# Mutating a nanobody against a Fusarium Kp4 protein

The target is a killer toxin Kp4 domain-containing protein from Fusarium.

Target sequence: MQITTIVATALLAAGQAVAGINCKGSSQCAGGINGAYLSSLVNLAQYVDPNRWYKNGEHIVCADRLCAFLQNTGGMPGSSIRPLLRELENHGCNKCGSIPVFFPDDNDEKSHGILTANYVLNPKCSWAVC

Starting nanobody, numbered sequentially: QVQLVESGGGLVQAGGSLRLSCAASGLIFSDYWMGWFRQAPGKEREFVAAISEGGIPNYADSVKGRFTISRDNSKNTQYLQMNSLKPEDTAVYYCAAFRPYTSRGSRPRMYWGQGTQVTVSS

The two are predicted to dock like this:
């Protein structure tokens, strides 16, 4: 029983250090988002137009006050959004988190930017693709 | 080895036109979005235009109605027709190729050309 605790701690540290993914976000991620999870965004992302080019800051999909959008990128096509959100979900993030847009082969966020799922005060859409 | 080679840049007077070309080698061209970005001195590189694998174009607001992106998959080449050029269009223009996630398990990739100078004089 005591060995299980040590293994869990080591896996969390190793996963965050290697993956380039984090589950960080606004202080409002826990209490400011009602009924929406990262899985909600992954499901909505099946309806994203694969031929649309998204810019930084543009709300792509929103569920309640949880939205996915790009930061510090050159832009990304719609076809990449759901795969990146799935990677974020598979990492174990519940509501908020960020993933380098060229994960896993190039995790340099300063050079290439991120896709983030985060709290927004004024989402551009409600439980939909924006 | 992936290579993107731009051509067609140069000096042109305001109101004029230029056509940029970008020839790609070392990749399966039909799997890639193609695009153009530009960078003026002292500014960050900015999006200009992109065209999907199937030929659907997207433009930055500053160039809509003046620039046209196209691709010819038989020649592994994309083009940017630039009309009604303005001094603020002066920049180094970069060809880009971006492979999105696919059902075949392809991972995202992005390649850049060396850039070609476009200078628009008053």
């Amino acid at each position: 029983m005591q060995i299980t605790t040590i293994v869990a701690t080591a896996l969390l540290a190793a996963g965050q250090a290697v993956a380039g993914i984090n589950c960080k976000g606004s202080s409002q991620c826990a209490g400011g988002i009602n009924g929406a999870y990262l899985s909600s965004l992954v499901n909505l992302a099946q309806y994203v137009d694969p031929n649309r080019w998204y810019k930084n800051g543009e709300h792509i999909v929103c569920a309640d006050r949880l939205c996915a959008f790009l930061q510090n990128t050159g832009g990304m096509p719609g076809s990449s959004i759901r795969p990146l959100l799935r990677e974020l979900e598979n990492h174990g993030c519940n509501k908020c988190g960020s993933i380098p847009v060229f994960f896993p082969d190039d995790n340099d966020e300063k050079s290439h930017g991120i896709l983030t799922a985060n709290y927004v005060l004024n989402p551009k859409c409600s439980w939909a693709v924006c | 080895q992936v290579q993107l080679v731009e051509s067609g840049g140069g000096l042109v007077q305001a109101g004029g036109s230029l056509r940029l070309s970008c020839a790609a080698s070392g990749l399966i061209f039909s799997d890639y979005w193609m695009g153009w970005f530009r960078q003026a001195p002292g500014k960050e590189r900015e999006f200009v235009a992109a065209i999907s694998e199937g030929g659907i174009p997207n433009y930055a607001d500053s160039v809509k109605g003046r620039f046209t992106i196209s691709r010819d998959n038989s020649k592994n080449t994309q083009y940017l027709q630039m009309n009604s050029l303005k001094p603020e269009d002066t920049a180094v223009y970069y060809c880009a190729a971006f492979r999105p996630y696919t059902s075949r398990g392809s991972r995202p990739r992005m390649y850049w050309g060396q850039g070609t100078q476009v200078t628009v004089s008053s």

Every structure and binding verdict here comes from computation rather than experiment.

## N58Y and Y101G

Problem: The binder's N58, in CDR2, hydrogen-bonds to the target backbone at N51 and W53. Its Y101, in CDR3, touches target P83 and hydrogen-bonds to E87. Is N58Y with Y101G worth pursuing?

Solution: No, predicted binding is far worse, and no reliable pose emerges. Disrupting both sets of hydrogen bonds may be responsible.

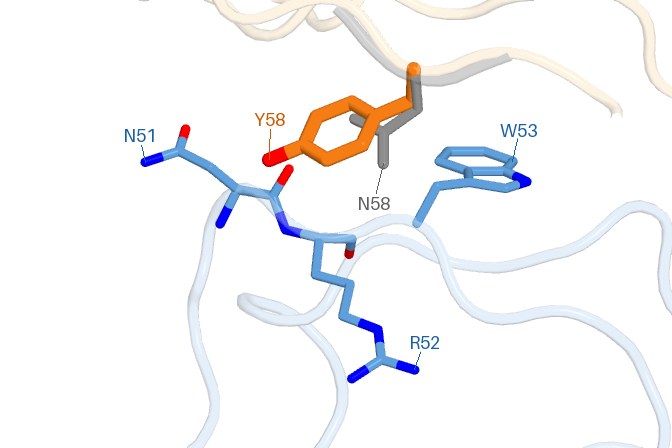
N58Y overlaid on the earlier pose near target N51, R52 and W53, with the old side chain gray, the new orange and target residues blue. The close-ups each come from a single predicted structure, whose polar contacts are dashed; some don't hold up in repeat predictions, and the text doesn't count them.

## F98V

Problem: The binder's F98, in CDR3, rests against target M76, P77 and F102. Does F98V compromise binding?

Solution: It doesn't; it strengthens predicted binding, and this mutant becomes the working design. Valine contacts target W53 and P77, while binder Y101 gains target F103. A smaller side chain may let the loop settle better.

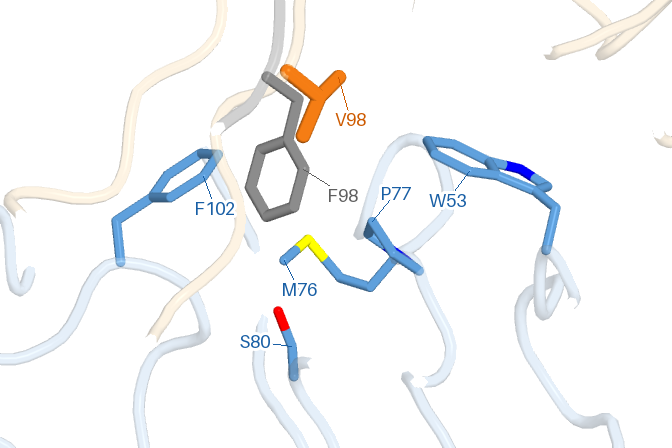
F98V beside target W53, M76, P77 and F102.

## V98T and P108G

Problem: In CDR3, V98 meets target W53 and P77, and binder P108 meets target F102. How do V98T and P108G alter the interaction?

Solution: The predicted interaction is enhanced, and both mutations are kept. Threonine retains valine's contacts, while glycine only grazes F102. Binder M110 gains target W53 and G74, and binder R109 forms a salt bridge with target D106, though Y101 loses target F103. Added loop flexibility may allow this rearrangement.

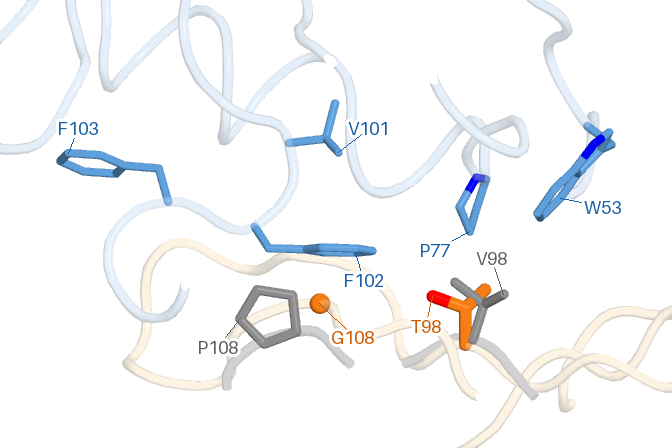
V98T and P108G near target W53, P77 and F102.

## Y101V

Problem: Binder Y101 now lies along target S80, P83, L84 and E87, hydrogen-bonding to E87. Is Y101V better, worse or a tie?

Solution: Worse, by prediction. Valine keeps only the S80 contact, including a backbone hydrogen bond. It seems too short to span this target helix.

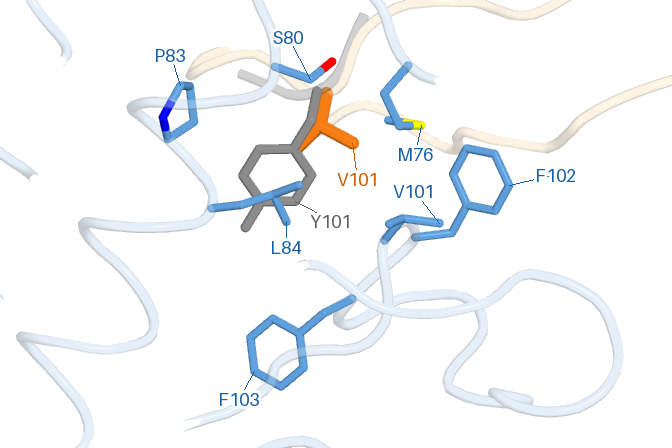
Y101V beside target S80, P83 and L84.

## S103G and G108V

Problem: In CDR3, S103 and G108 only brush target P83 and F102, respectively. Do S103G and G108V give the target a stronger partner?

Solution: Yes, a stronger predicted partner, so both join the working design. V108 sits against F102, while G103 makes no lasting contact. Binder R104 gains a salt bridge to target E87 and, like Y101, reaches target F103. These gains probably outweigh losing binder P100's contact with target P77 and binder R109's salt bridge.

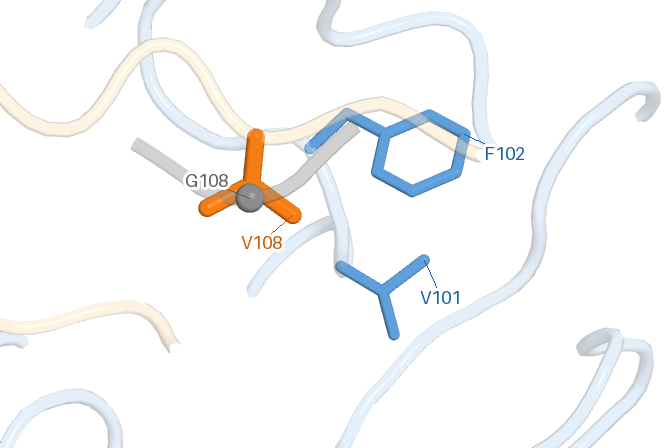
G108V beside target V101 and F102.

## S52R and M110D

Problem: CDR2's S52 hydrogen-bonds to target N51, and CDR3's M110 touches target W53, G74 and F102. Is S52R with M110D worth pursuing?

Solution: No, it is predicted to bind far worse, with no dependable pose. Arginine may crowd N51, and aspartate probably suits aromatic neighbors poorly.

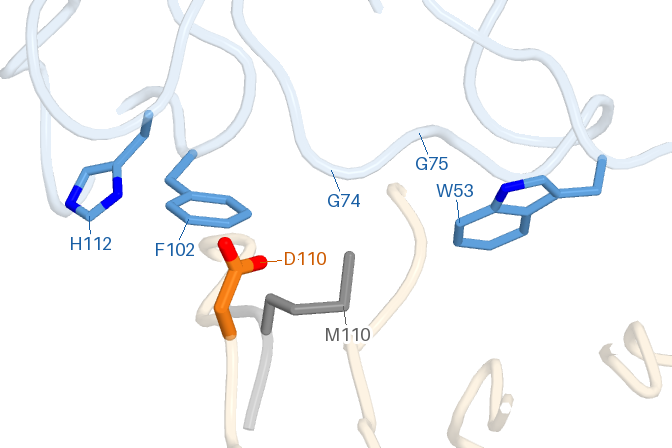
M110D overlaid on the earlier pose near target W53, G74 and F102.

## N58S and T98V

Problem: Binder N58 hydrogen-bonds to the target backbone and touches R52 and W53 there. Binder T98 contacts target W53 and P77. Do N58S and T98V compromise binding?

Solution: Yes, predicted binding is severely compromised. Serine loses the hydrogen bonds, probably for lack of reach, and valine keeps W53 but drops P77. Valine served well here earlier, so N58S is the likelier cause, though it isn't tested alone.

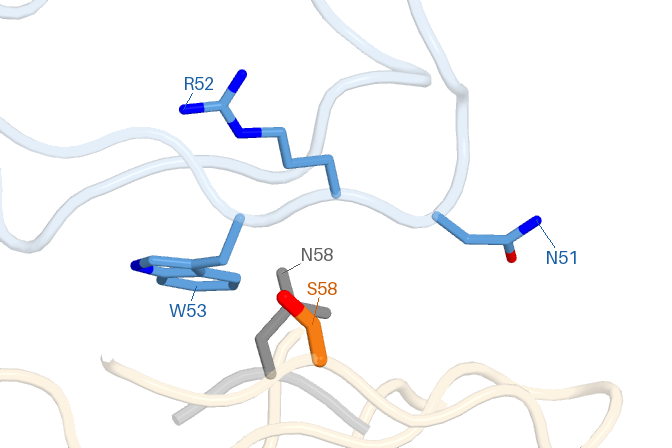
N58S beside target N51, R52 and W53.

## R104P

Problem: Binder R104 pairs with target E87 and leans on F103. How does R104P alter the interaction?

Solution: The predicted interaction is greatly diminished. Proline hardly reaches E87, and a new backbone hydrogen bond from binder V108 to target D105 doesn't compensate. The lost charge and a stiffer loop may both contribute.

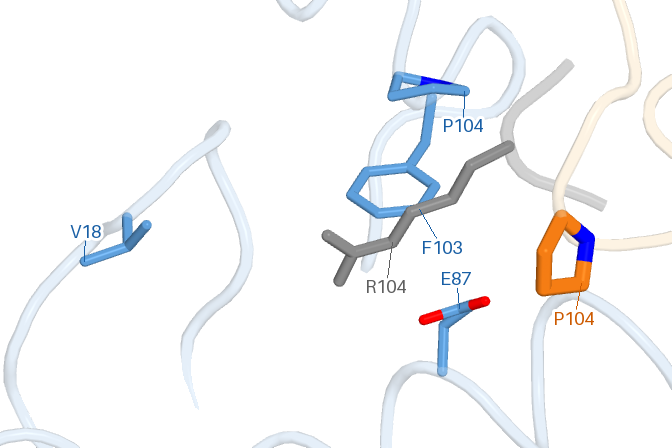
R104P beside target E87 and F103.

## W33F and V108G

Problem: CDR1's W33 covers target N51, R52, W53 and P77, while binder V108 contacts target F102. Is W33F with V108G better, worse or a tie?

Solution: The prediction is worse. Phenylalanine loses R52, and glycine only skims target F102 and D105. Both smaller residues probably bury less surface.

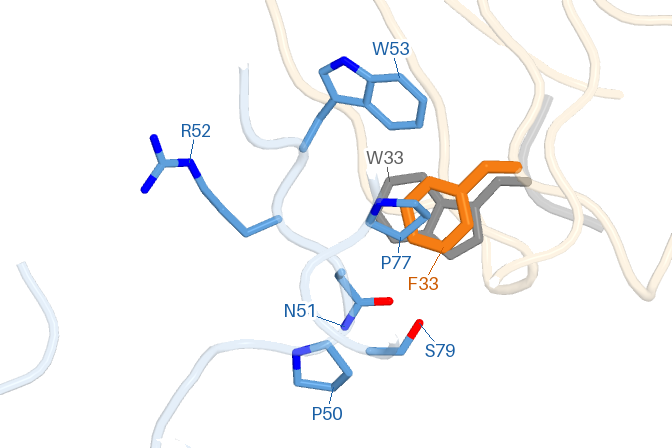
W33F beside target N51, R52, W53 and P77.

## A50L and R104K

Problem: CDR2's A50 sits against target W53, and binder R104 engages target E87 and F103. Do A50L and R104K make a stronger partner?

Solution: No, a far weaker one is predicted, and its placement is uncertain. Lysine preserves the charge, so leucine crowding W53 is a plausible cause, but arginine's shape may matter too.

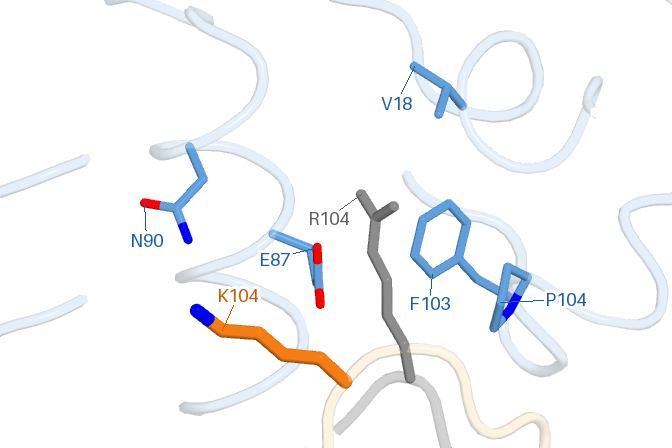
R104K overlaid on the earlier pose near target E87 and F103.

## V108P

Problem: Binder V108 rests on target F102. Is V108P, which restores the starting residue, worth pursuing?

Solution: No, predicted binding is worse. Proline touches target F102 and D105, but binder W33, T98 and Y101 lose their packing against target R52, P77 and S80, respectively. Its rigid ring may shift how the nanobody sits.

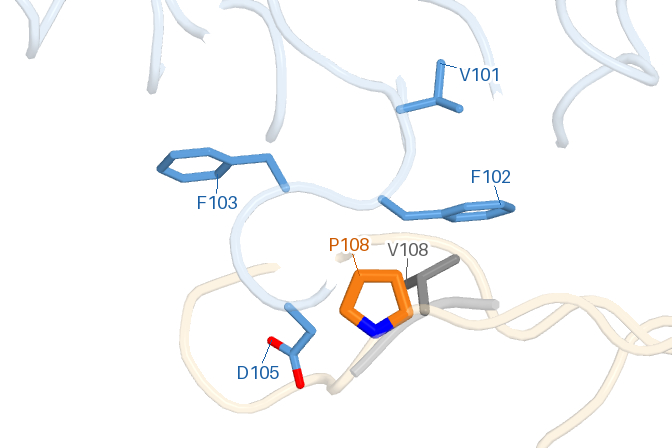
V108P beside target F102 and D105.

## S52D and Y101F

Problem: Binder S52 hydrogen-bonds to target N51, and binder Y101 to target E87. Do S52D and Y101F compromise binding?

Solution: Yes, predicted binding falls sharply, leaving no trustworthy pose. Phenylalanine lacks the hydroxyl that pairs with E87, and aspartate adds charge beside N51. Either could be responsible.

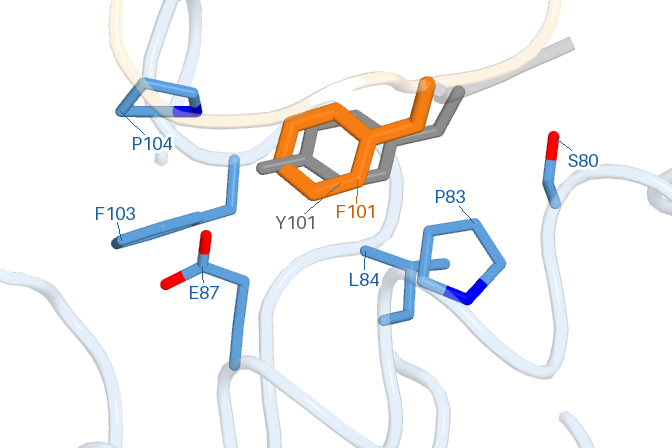
Y101F beside target P83, L84 and E87.

## R107K and V108D

Problem: CDR3's R107 only grazes target D105, while binder V108 contacts target F102. How do R107K and V108D alter the interaction?

Solution: The modelled interaction is diminished. Lysine stays as peripheral as arginine, and aspartate scarcely meets target V101 and F102. A carboxylate probably fits this hydrophobic patch poorly.

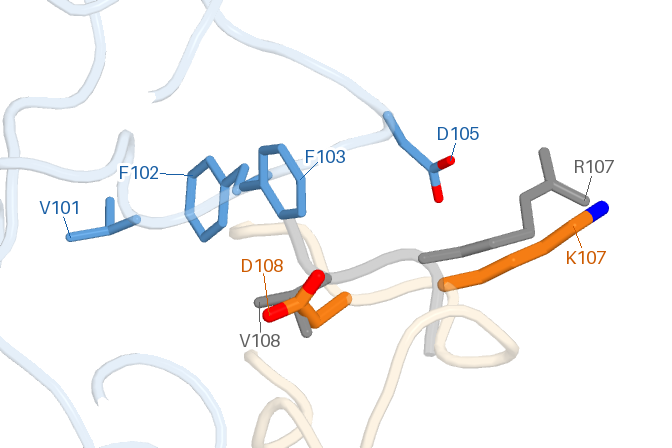
R107K and V108D near target V101, F102 and D105.

## Y101R and V108G

Problem: Binder Y101 spans the target's S80 to E87 helix and F103, and binder V108 covers target F102. Is Y101R with V108G better, worse or a tie?

Solution: Far worse, by prediction. R101 forms a salt bridge with E87, but binder R104 loses both E87 and F103, and glycine nearly leaves F102. The two arginines may compete for one acidic partner.

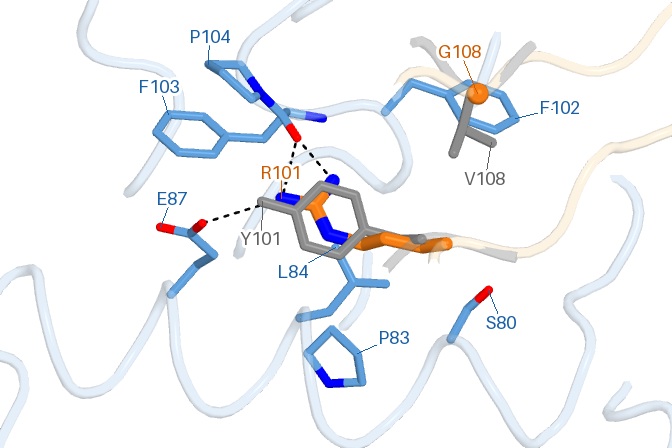
Y101R and V108G near target E87, F102 and F103.

## Y101H and V108W

Problem: Binder Y101 reaches target P83 and E87 along the helix, and binder V108 touches target F102. Do Y101H and V108W make a stronger partner?

Solution: No, a much weaker one is expected. Histidine hydrogen-bonds to the backbone of target F103 but loses P83 and E87. Tryptophan contacts target M76, F102 and the V101 backbone, while binder R104 loses F103. The new contacts apparently cannot replace the old.

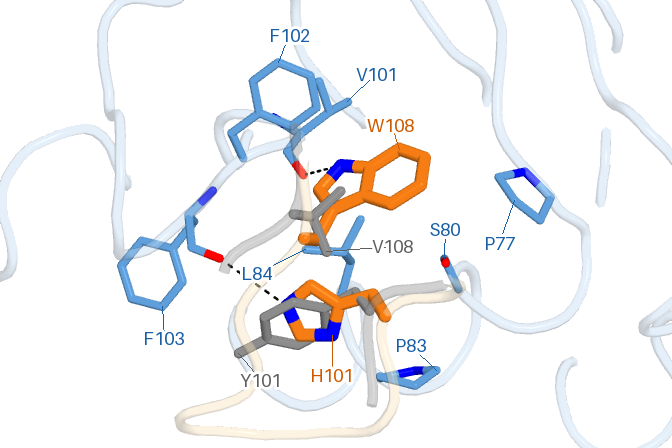
Y101H and V108W near target S80, L84, F102 and F103.

## R104D and R109Y

Problem: Binder R104 holds target E87 and F103, while CDR3's R109 just brushes target F102. Is R104D with R109Y worth pursuing?

Solution: No, computed binding is far worse. Tyrosine settles against target F102 and H112, but D104 has no stable contact, probably because it cannot reach F103 and E87 repels it.

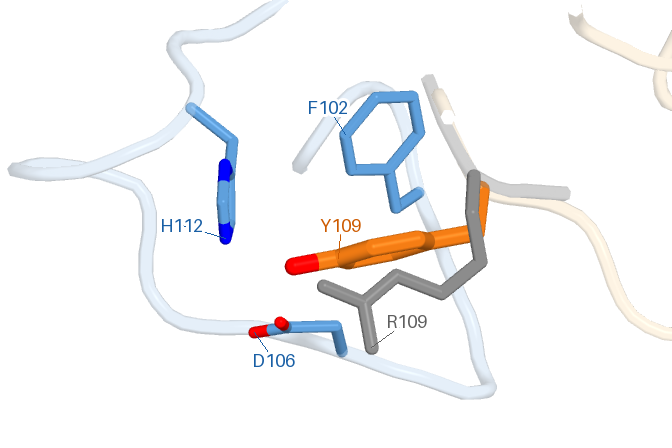
R109Y beside target F102, D106 and H112.

## T98Q and Y101D

Problem: Binder T98 nestles against target W53 and P77, and binder Y101 hydrogen-bonds to target S80 and E87. Do T98Q and Y101D compromise binding?

Solution: Yes, predicted binding suffers greatly, and no convincing pose is found. Glutamine may be too long, while aspartate removes the ring and puts negative charge near E87.

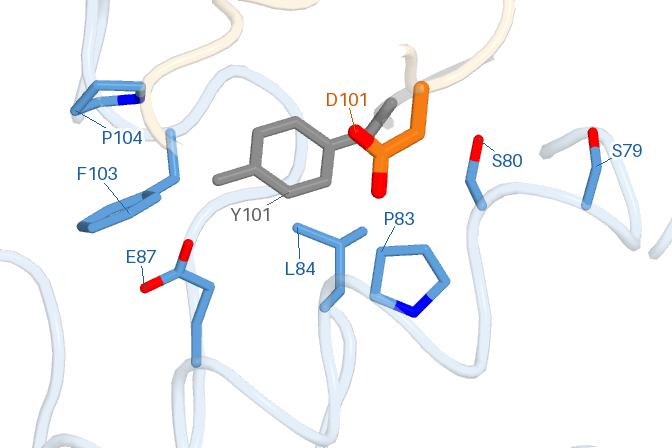
Y101D overlaid on the earlier pose near target S80, P83, L84 and E87.

## What this target wants

The best design carries F98T, S103G and P108V. It is predicted to bind far better than the start, with a confidently modelled interface.

Final sequence: QVQLVESGGGLVQAGGSLRLSCAASGLIFSDYWMGWFRQAPGKEREFVAAISEGGIPNYADSVKGRFTISRDNSKNTQYLQMNSLKPEDTAVYYCAATRPYTGRGSRVRMYWGQGTQVTVSS

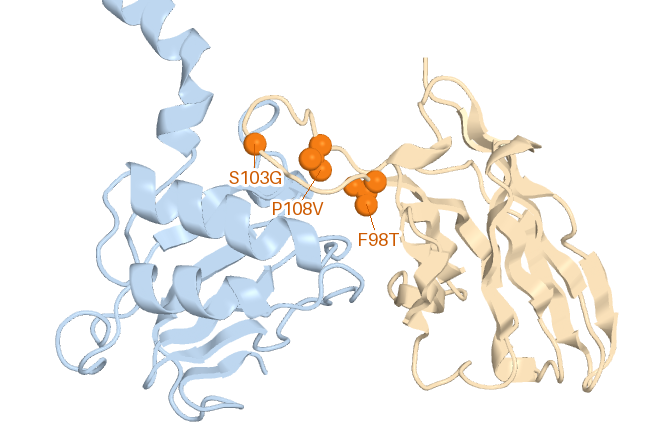
The final complex, with the target pale blue, the binder pale orange and side chains that differ from the start as orange spheres.

Around the target's N51 to W53 loop, the predictions favor a binder with a broad aromatic W33, a small A50, hydrogen-bonding S52 and N58, and a compact threonine or valine at 98. Binder F47 and I56 add packing but are untested. At target E87 and F103, they favor binder Y101 and R104, which pair a hydroxyl-bearing ring with a long, positive side chain. At target F102, they favor the binder's hydrophobic V108 and M110.

Single mutations argue against valine at binder position 101 and proline at 104 or 108. Paired mutations suggest, less firmly, avoiding bulk at 50 and 52, a shorter side chain at 58, a competing arginine at 101, and aspartate at 52, 101, 104, 108 or 110.